# Editing a nanobody against ribosomal protein uS8

The target was the bacterial small ribosomal subunit protein uS8.

Target sequence: MITDPIADLLTRIRNASRARHEFVLIPYSKIKESLVTVLSAEGFIGEVKIVRNEKFPQLKVFLIPENSAIELVRKSTPGRRSYLSCSDLRPVKNGYGIGIVSTSKGLLITEKAIEEGLGGEYICEVY

Starting nanobody, numbered sequentially rather than by an antibody scheme: QVQLQESGGGLVQAGDSLRLSCAASGRTSSLKSAGWFRQAPGKEREFVAGIRLSSGTGHYADFVKGRFTISRDNVKNTVYLQMNSLKPEDTAVYYCAAKDFNGRWDEPELYSYWGQGTQVTVSS

Co-folded model of the target and the binder:
Amino acid sequence: MITDPIADLLTRIRNASRARHEFVLIPYSKIKESLVTVLSAEGFIGEVKIVRNEKFPQLKVFLIPENSAIELVRKSTPGRRSYLSCSDLRPVKNGYGIGIVSTSKGLLITEKAIEEGLGGEYICEVY
Amino acid sequence: QVQLQESGGGLVQAGDSLRLSCAASGRTSSLKSAGWFRQAPGKEREFVAGIRLSSGTGHYADFVKGRFTISRDNVKNTVYLQMNSLKPEDTAVYYCAAKDFNGRWDEPELYSYWGQGTQVTVSS
Repeated sequence: MITDPIADLLTRIRNASRARHEFVLIPYSKIKESLVTVLSAEGFIGEVKIVRNEKFPQLKVFLIPENSAIELVRKSTPGRRSYLSCSDLRPVKNGYGIGIVSTSKGLLITEKAIEEGLGGEYICEVY
Repeated sequence: QVQLQESGGGLVQAGDSLRLSCAASGRTSSLKSAGWFRQAPGKEREFVAGIRLSSGTGHYADFVKGRFTISRDNVKNTVYLQMNSLKPEDTAVYYCAAKDFNGRWDEPELYSYWGQGTQVTVSS
């Protein structure tokens, strides 16, 4: 039983990156797809594909071999939610990393959330 | 297939400012980050500043101490380094570099594209 599917996703990516696997397979969900799409667009992981020839759909998440030391840190959890206002958002690692906020407009990196004047649930940091 | 060209170097006095430019040409759409490195005579190449091209967010080596600012102009495919309060120890060849992923900004081995460098000389 997985009590935090987002934390599980982040752990699977971290472990596969450390093991230098080409990709990792993740059980599909809409929120997981949204999250890895942001990570891919920001260049922290590679391409994302949906594998539909299995009984249950999966996300095939390609990894970046040069970034095997990627860090993915869960922030808000089901047992302890973390919400930040727009004014509370800060650059991650002085701009080196990204923070991901769940807003009324979907998942945004902190810089975009600040630009839009939006706060929300602080999901994770990646660097 | 990406070419980087630095400009803006020169000879200045301590306390002066310079603005370096790095123009990218070719297949620039794959680039995710860029950075500036420098190399003084007899020293290893060291990280100065990096930028995520999507957001324009910059990050800096500790020795910068707020004196330098990295920025970009996505229309011109150009990255800038504004260097203020220059010191004689900032004298070096400054290199622009770029790569197609983010993270691990201070490892020169991970950058795929490099400019030829521009000399910055700061006299006392």

Every structure and binding outcome here was predicted by computation, and none was measured.

## Round 1: T57A and F101L

In the starting nanobody, the first reference, T57 in CDR2 hydrogen-bonded to target E111, while F101 in CDR3 lay against target I64, E66 and N67. Together, T57A and F101L greatly weakened predicted affinity.

No reliable pose emerged. Losing the hydroxyl, the aromatic ring or both may have been responsible, and neither edit was kept.

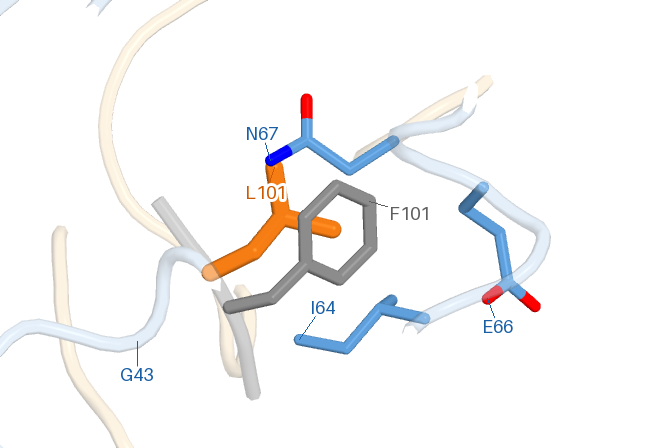
F101L beside target G43, I64, E66 and N67, with the old side chain gray, the new one orange and target residues blue. The close-ups each come from a single predicted structure, whose polar contacts are dashed; a bond that most other predictions lack is treated as absent in the text.

## Round 2: R104L and W105F

Both binder residues met target Y96, R104 through a backbone hydrogen bond and W105 through packing. With R104L and W105F, predicted affinity declined from the reference.

F105 still rested on Y96, but L104 only grazed it. The lost hydrogen bond was a plausible cause, although the edits were not separated. The reference stood.

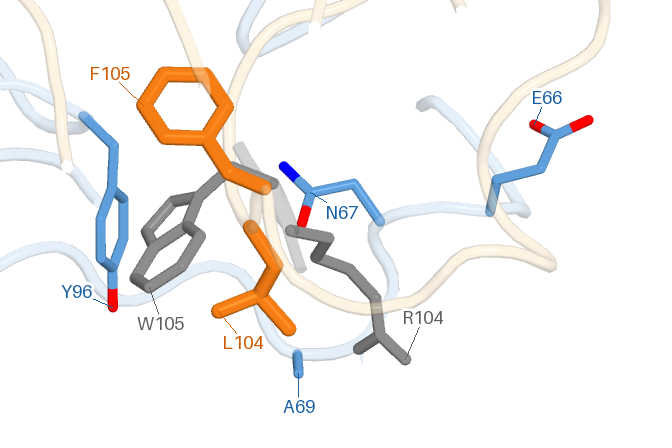
R104L and W105F with target E66, N67, A69 and Y96.

## Round 3: R52E and S55K

Binder R52 hydrogen-bonded to the target backbone at G95 and G97, touched I98 and formed a salt bridge with E111. Binder S55 brushed target I109. The R52E and S55K form was predicted to grip far less tightly.

It could not be placed with confidence and was discarded. Reversing the charge at position 52 probably turned attraction to E111 into repulsion, though the lysine may also have hurt.

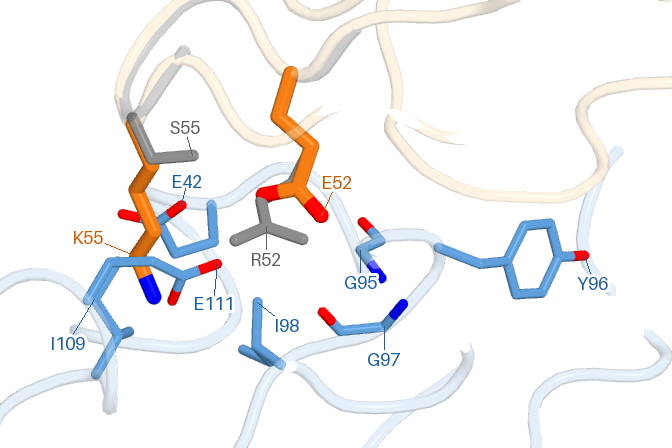
R52E and S55K laid onto the earlier pose, with target E42, G95, Y96, G97, I98, I109 and E111.

## Round 4: G103T

Binder G103 made only glancing contact with target F44 and Y96. When G103T went in, predicted affinity rose.

T103 hydrogen-bonded to target N67, while binder H59 shifted its packing from target Y96 to N94. Threonine probably helped by supplying a polar partner, and perhaps by stiffening CDR3. This design became the reference.

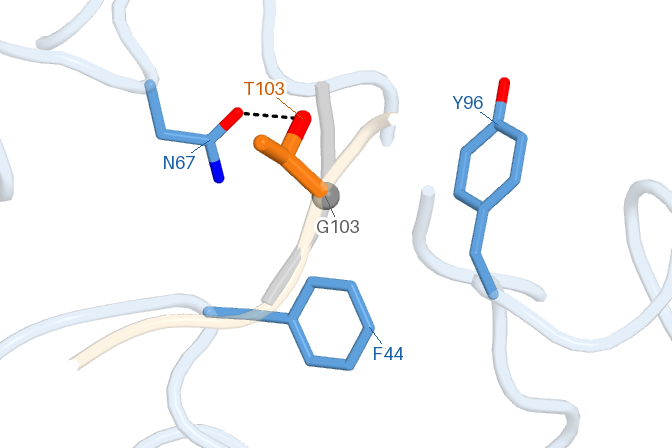
G103T with target F44, N67 and Y96.

## Round 5: T57S and S112K

Binder T57 touched target G95 and hydrogen-bonded to E111, whereas binder S112 had no lasting contact. The verdict on T57S with S112K was that modelled binding worsened.

S57 kept the E111 bond but lost G95, and the new lysine found no steady partner. Threonine's methyl group may have mattered, but packing also shifted around binder H59 and CDR3. Both edits were dropped.

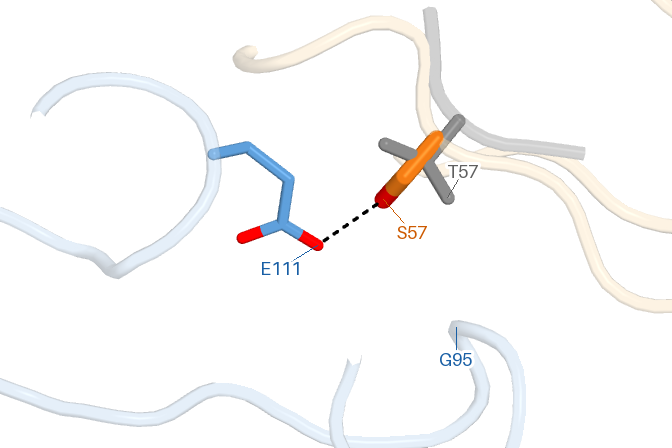
T57S with target G95 and E111.

## Round 6: K32R and W105F

Binder K32, in CDR1, hydrogen-bonded to the backbone of target A41 and touched G43. Binder W105 covered target G95 and Y96. K32R with W105F left predicted affinity about where it was.

Arginine reproduced the lysine's contacts, and F105 retained Y96 but not G95. Binder T103 lost its bond to target N67 while binder H59 gained one to the target's N94 backbone, so the changes may have balanced. The reference stayed.

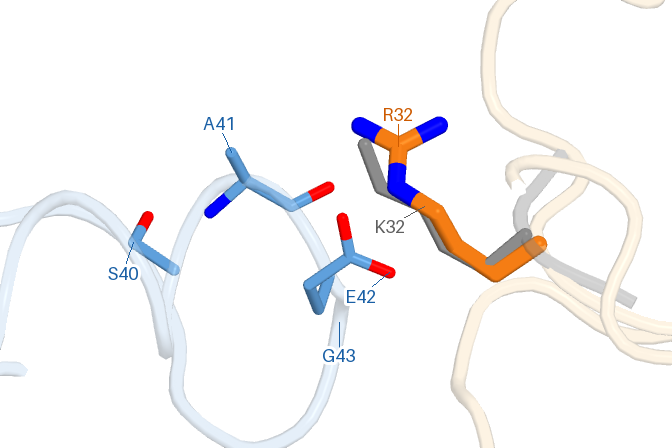
K32R with target S40, A41, E42 and G43.

## Round 7: S55G and G58H

In CDR2, S55 sat against target E111 and G58 skimmed target N94. S55G with G58H brought a steep decline from the reference in predicted affinity.

G55 hardly reached E111, and H58 still only skimmed N94. Removing the serine may have cost packing and loosened the loop, though this pairing could not isolate it. Neither edit was kept.

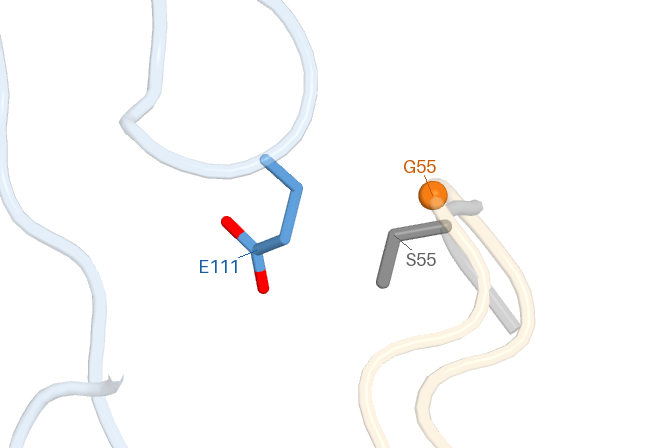
S55G with target E111.

## Round 8: S54I and F101Y

Binder S54 hydrogen-bonded to target E42, and binder F101 rested on target I64 and E66. The S54I and F101Y form was expected to hold the target less tightly.

Y101 preserved the ring's contacts, but I54 traded the hydrogen bond for contact with target A41. Binder S55 also lost its packing against E111, and T103 its bond to N67. Bulky isoleucine seemed the likelier culprit, and the pair was set aside.

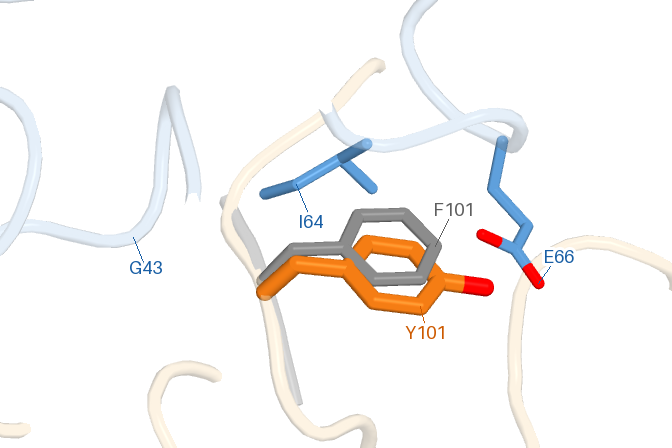
F101Y with target G43, I64 and E66.

## Round 9: A34M and W105F

Binder A34, in CDR1, had no persistent target contact, while W105 lay on target G95 and Y96. With A34M and W105F in place, predicted affinity held roughly level.

M34 likewise had no steady partner, and F105 kept Y96, suggesting that a smaller aromatic ring sufficed. The reference was unchanged.

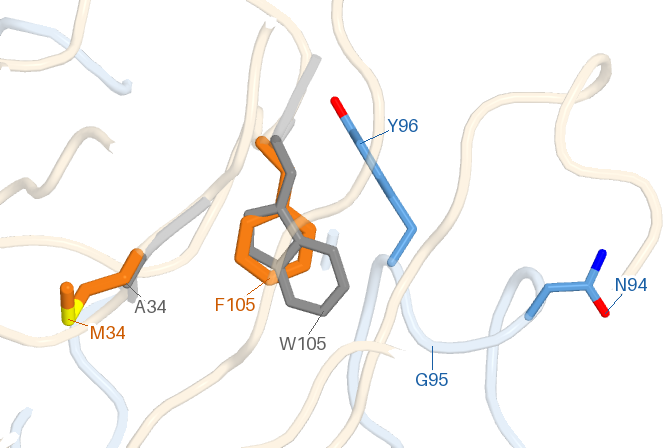
W105F and A34M with target N94, G95 and Y96.

## Round 10: K32T and F101A

Binder K32 reached target A41 and G43, and binder F101 covered target I64 and E66. Computed binding worsened sharply with K32T and F101A.

There was no trustworthy pose, and the pair was dropped. Both edits shortened side chains, which plausibly left these neighbouring target patches out of reach.

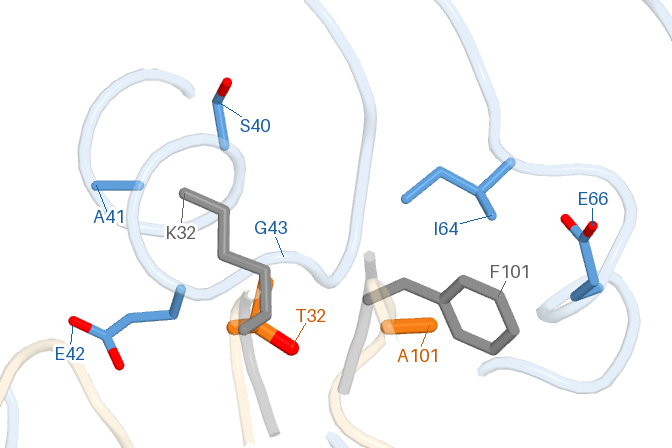
K32T and F101A with target S40, A41, E42, G43, I64 and E66.

## Round 11: S55D and N102G

Binder S55 adjoined target E111. Binder N102 hydrogen-bonded to the target backbone at E42 and G43 and leaned on F44. S55D with N102G greatly weakened predicted affinity.

No dependable pose resulted. Aspartate might have repelled E111, while glycine removed a polar side chain and probably made CDR3 floppier. Both were discarded.

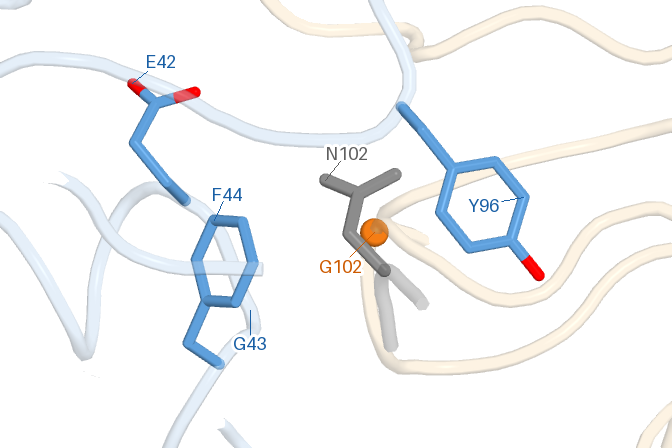
N102G with target E42, G43, F44 and Y96.

## Round 12: F101L and T103S

Binder F101 contacted target I64 and E66, close to the bond from binder T103 to target N67. For F101L with T103S, predicted affinity fell far below the reference.

L101 retained only I64, and S103 merely brushed N67 and Y96. These seemingly mild edits apparently loosened CDR3 from this target loop, and neither was retained.

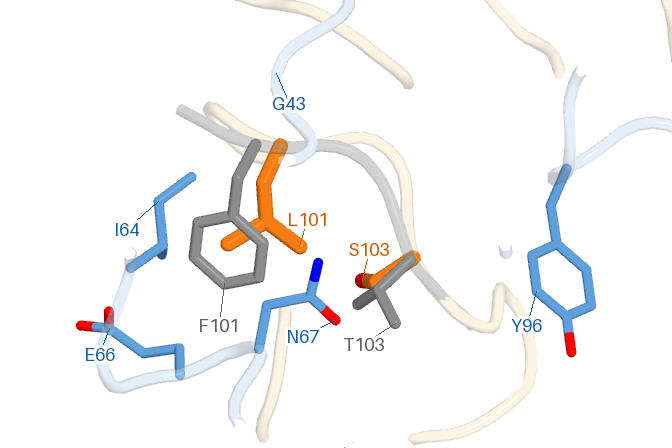
F101L and T103S with target G43, I64, E66, N67 and Y96.

## Round 13: S55K and F101D

Binder S55 touched target E111, and binder F101 touched target I64 and E66. The S55K and F101D form had a much looser predicted grip.

Its placement was uncertain, and it was rejected. Aspartate probably suited neither hydrophobic I64 nor acidic E66, and lysine may have been too long for position 55.

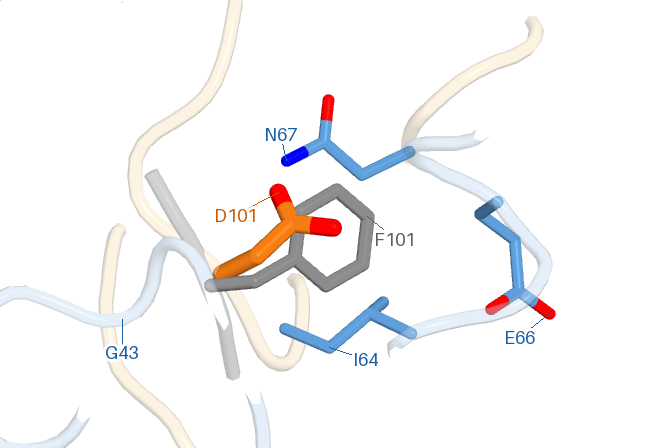
F101D with target G43, I64, E66 and N67.

## Round 14: K99R and W105F

In CDR3, K99 had no stable target contact, while W105 met target G95 and Y96. When K99R and W105F were introduced, predicted affinity rose.

R99 made no steady contact either, and F105 kept only Y96, so the contacts did not explain the gain. Earlier W105F pairings had brought no improvement, suggesting an indirect contribution from arginine, perhaps through loop shape. Both edits entered the reference.

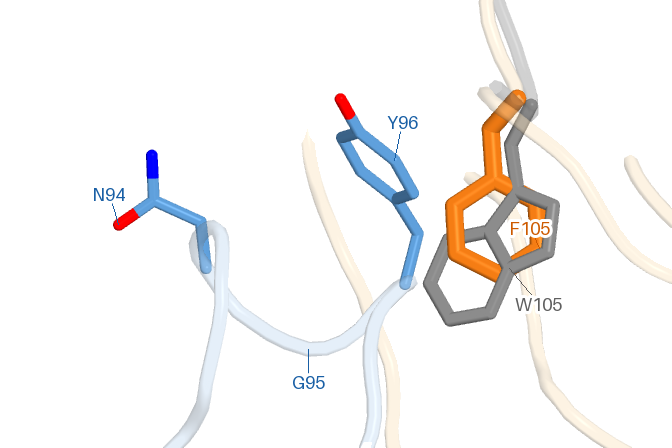
W105F with target N94, G95 and Y96.

## Round 15: S55L and R104W

Binder S55 rested against target E111, and binder R104 against target Y96. The verdict on S55L with R104W was much poorer predicted binding.

No convincing pose was found. Either bulky hydrophobic replacement could have crowded a site that had held a polar residue. The reference stood.

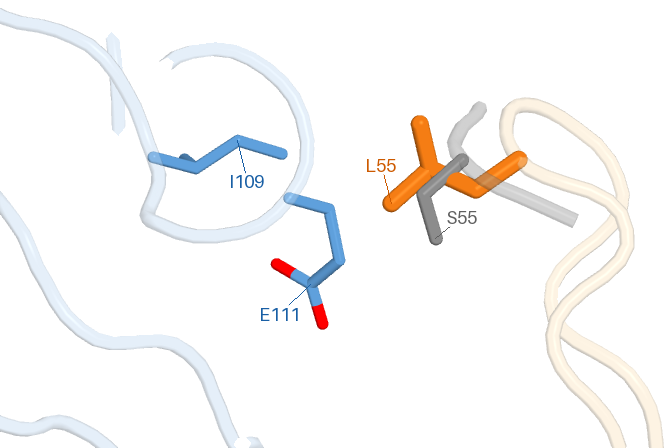
S55L with target I109 and E111.

## Round 16: G58H and F101Y

Binder G58 lightly touched target N94, and binder F101 lay on target I64 and E66. G58H with F101Y improved on the reference in predicted affinity.

H58 grazed N94 and G95, and Y101 kept the ring's contacts. Binder R52 gave up its E111 salt bridge, gaining contact with target E42 and F44 and a hydrogen bond to the Y96 backbone. Binder K32 and S54 lost their bonds to target A41 and E42, respectively.

The gain may have come from this resettling, with neither edit separately creditable. It also cast further suspicion on their earlier partners, S55G and S54I. G58H and F101Y were carried forward.

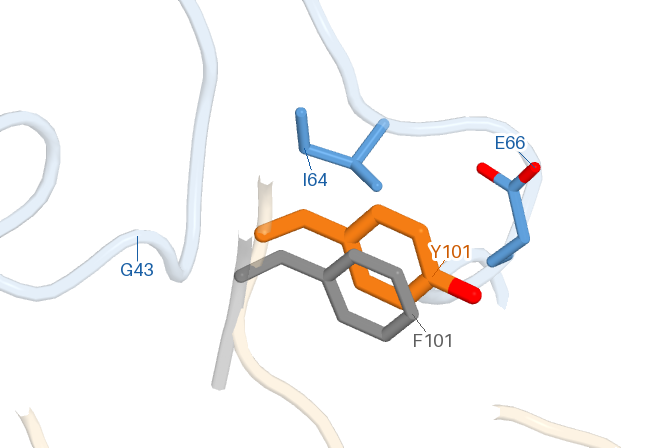
F101Y with target G43, I64 and E66.

## Round 17: R52H

Binder R52 now nestled among target E42, F44 and I98 and hydrogen-bonded to the G95 and Y96 backbone. R52H alone severely weakened predicted affinity.

The variant had no reliable pose and was dropped. Histidine, shorter and mostly neutral, probably could not match arginine's reach or hydrogen bonding.

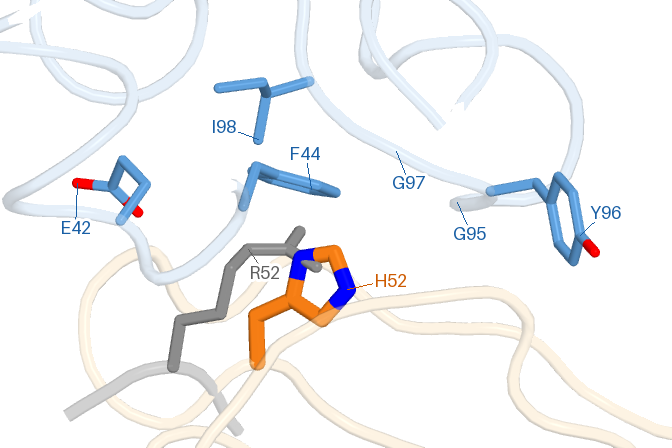
R52H with target E42, F44, G95, Y96, G97 and I98.

## Round 18: T57Y and T103N

Binder T57 abutted target E111, while binder T103 touched and hydrogen-bonded to target N67. T57Y with T103N gave a large decline from the reference in predicted affinity.

The complex could not be confidently modelled. Tyrosine may have been too large, or asparagine poorly shaped to meet N67. Neither was kept.

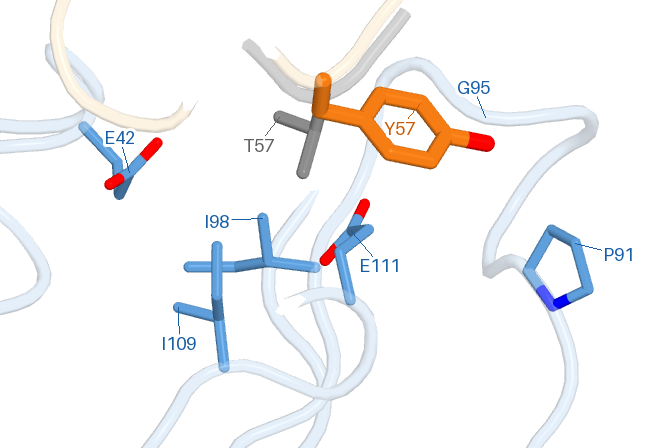
T57Y with target E42, P91, G95, I98, I109 and E111.

## The resulting design and what uS8 favored

The best design came from round 16. It carried G58H, K99R, F101Y, G103T and W105F, and was predicted to bind far better than the start.

Final sequence: QVQLQESGGGLVQAGDSLRLSCAASGRTSSLKSAGWFRQAPGKEREFVAGIRLSSGTHHYADFVKGRFTISRDNVKNTVYLQMNSLKPEDTAVYYCAARDYNTRFDEPELYSYWGQGTQVTVSS

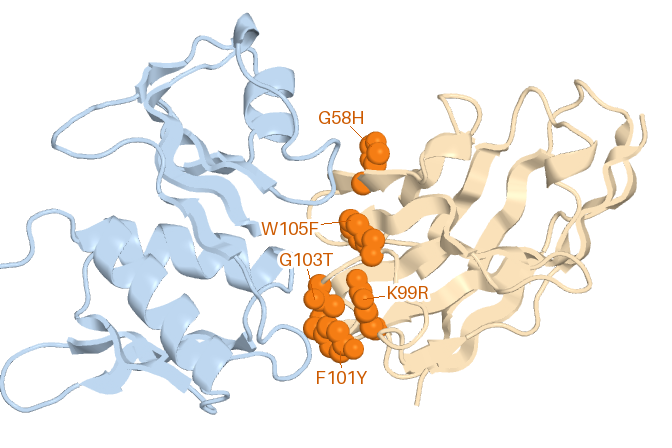
The final complex, with the target pale blue, the binder pale orange and side chains that differ from the start as orange spheres.

In CDR2, the predictions favored arginine at 52, reaching the target backbone at G95 and Y96. Around it they favored small hydroxyl-bearing residues at 54, 55 and 57, facing target A41, E42 and E111. Binder H59 engaged target N94 through Y96 but was never varied.

In CDR3, they favored an aromatic ring at 101 against target I64 and E66, asparagine at 102 beside target G43, and threonine at 103 bonding to target N67. Arginine at 104 and an aromatic at 105 suited target Y96, and arginine at 99 may have helped indirectly. In CDR1, lysine or arginine at 32 served near target G43.

Only positions 52 and 103 were tested alone, so the other preferences were less certain. Within that limit, the predictions argued against replacing binder R52, removing the ring at 101, putting charge, bulk or glycine at 55, or enlarging 54 and 57.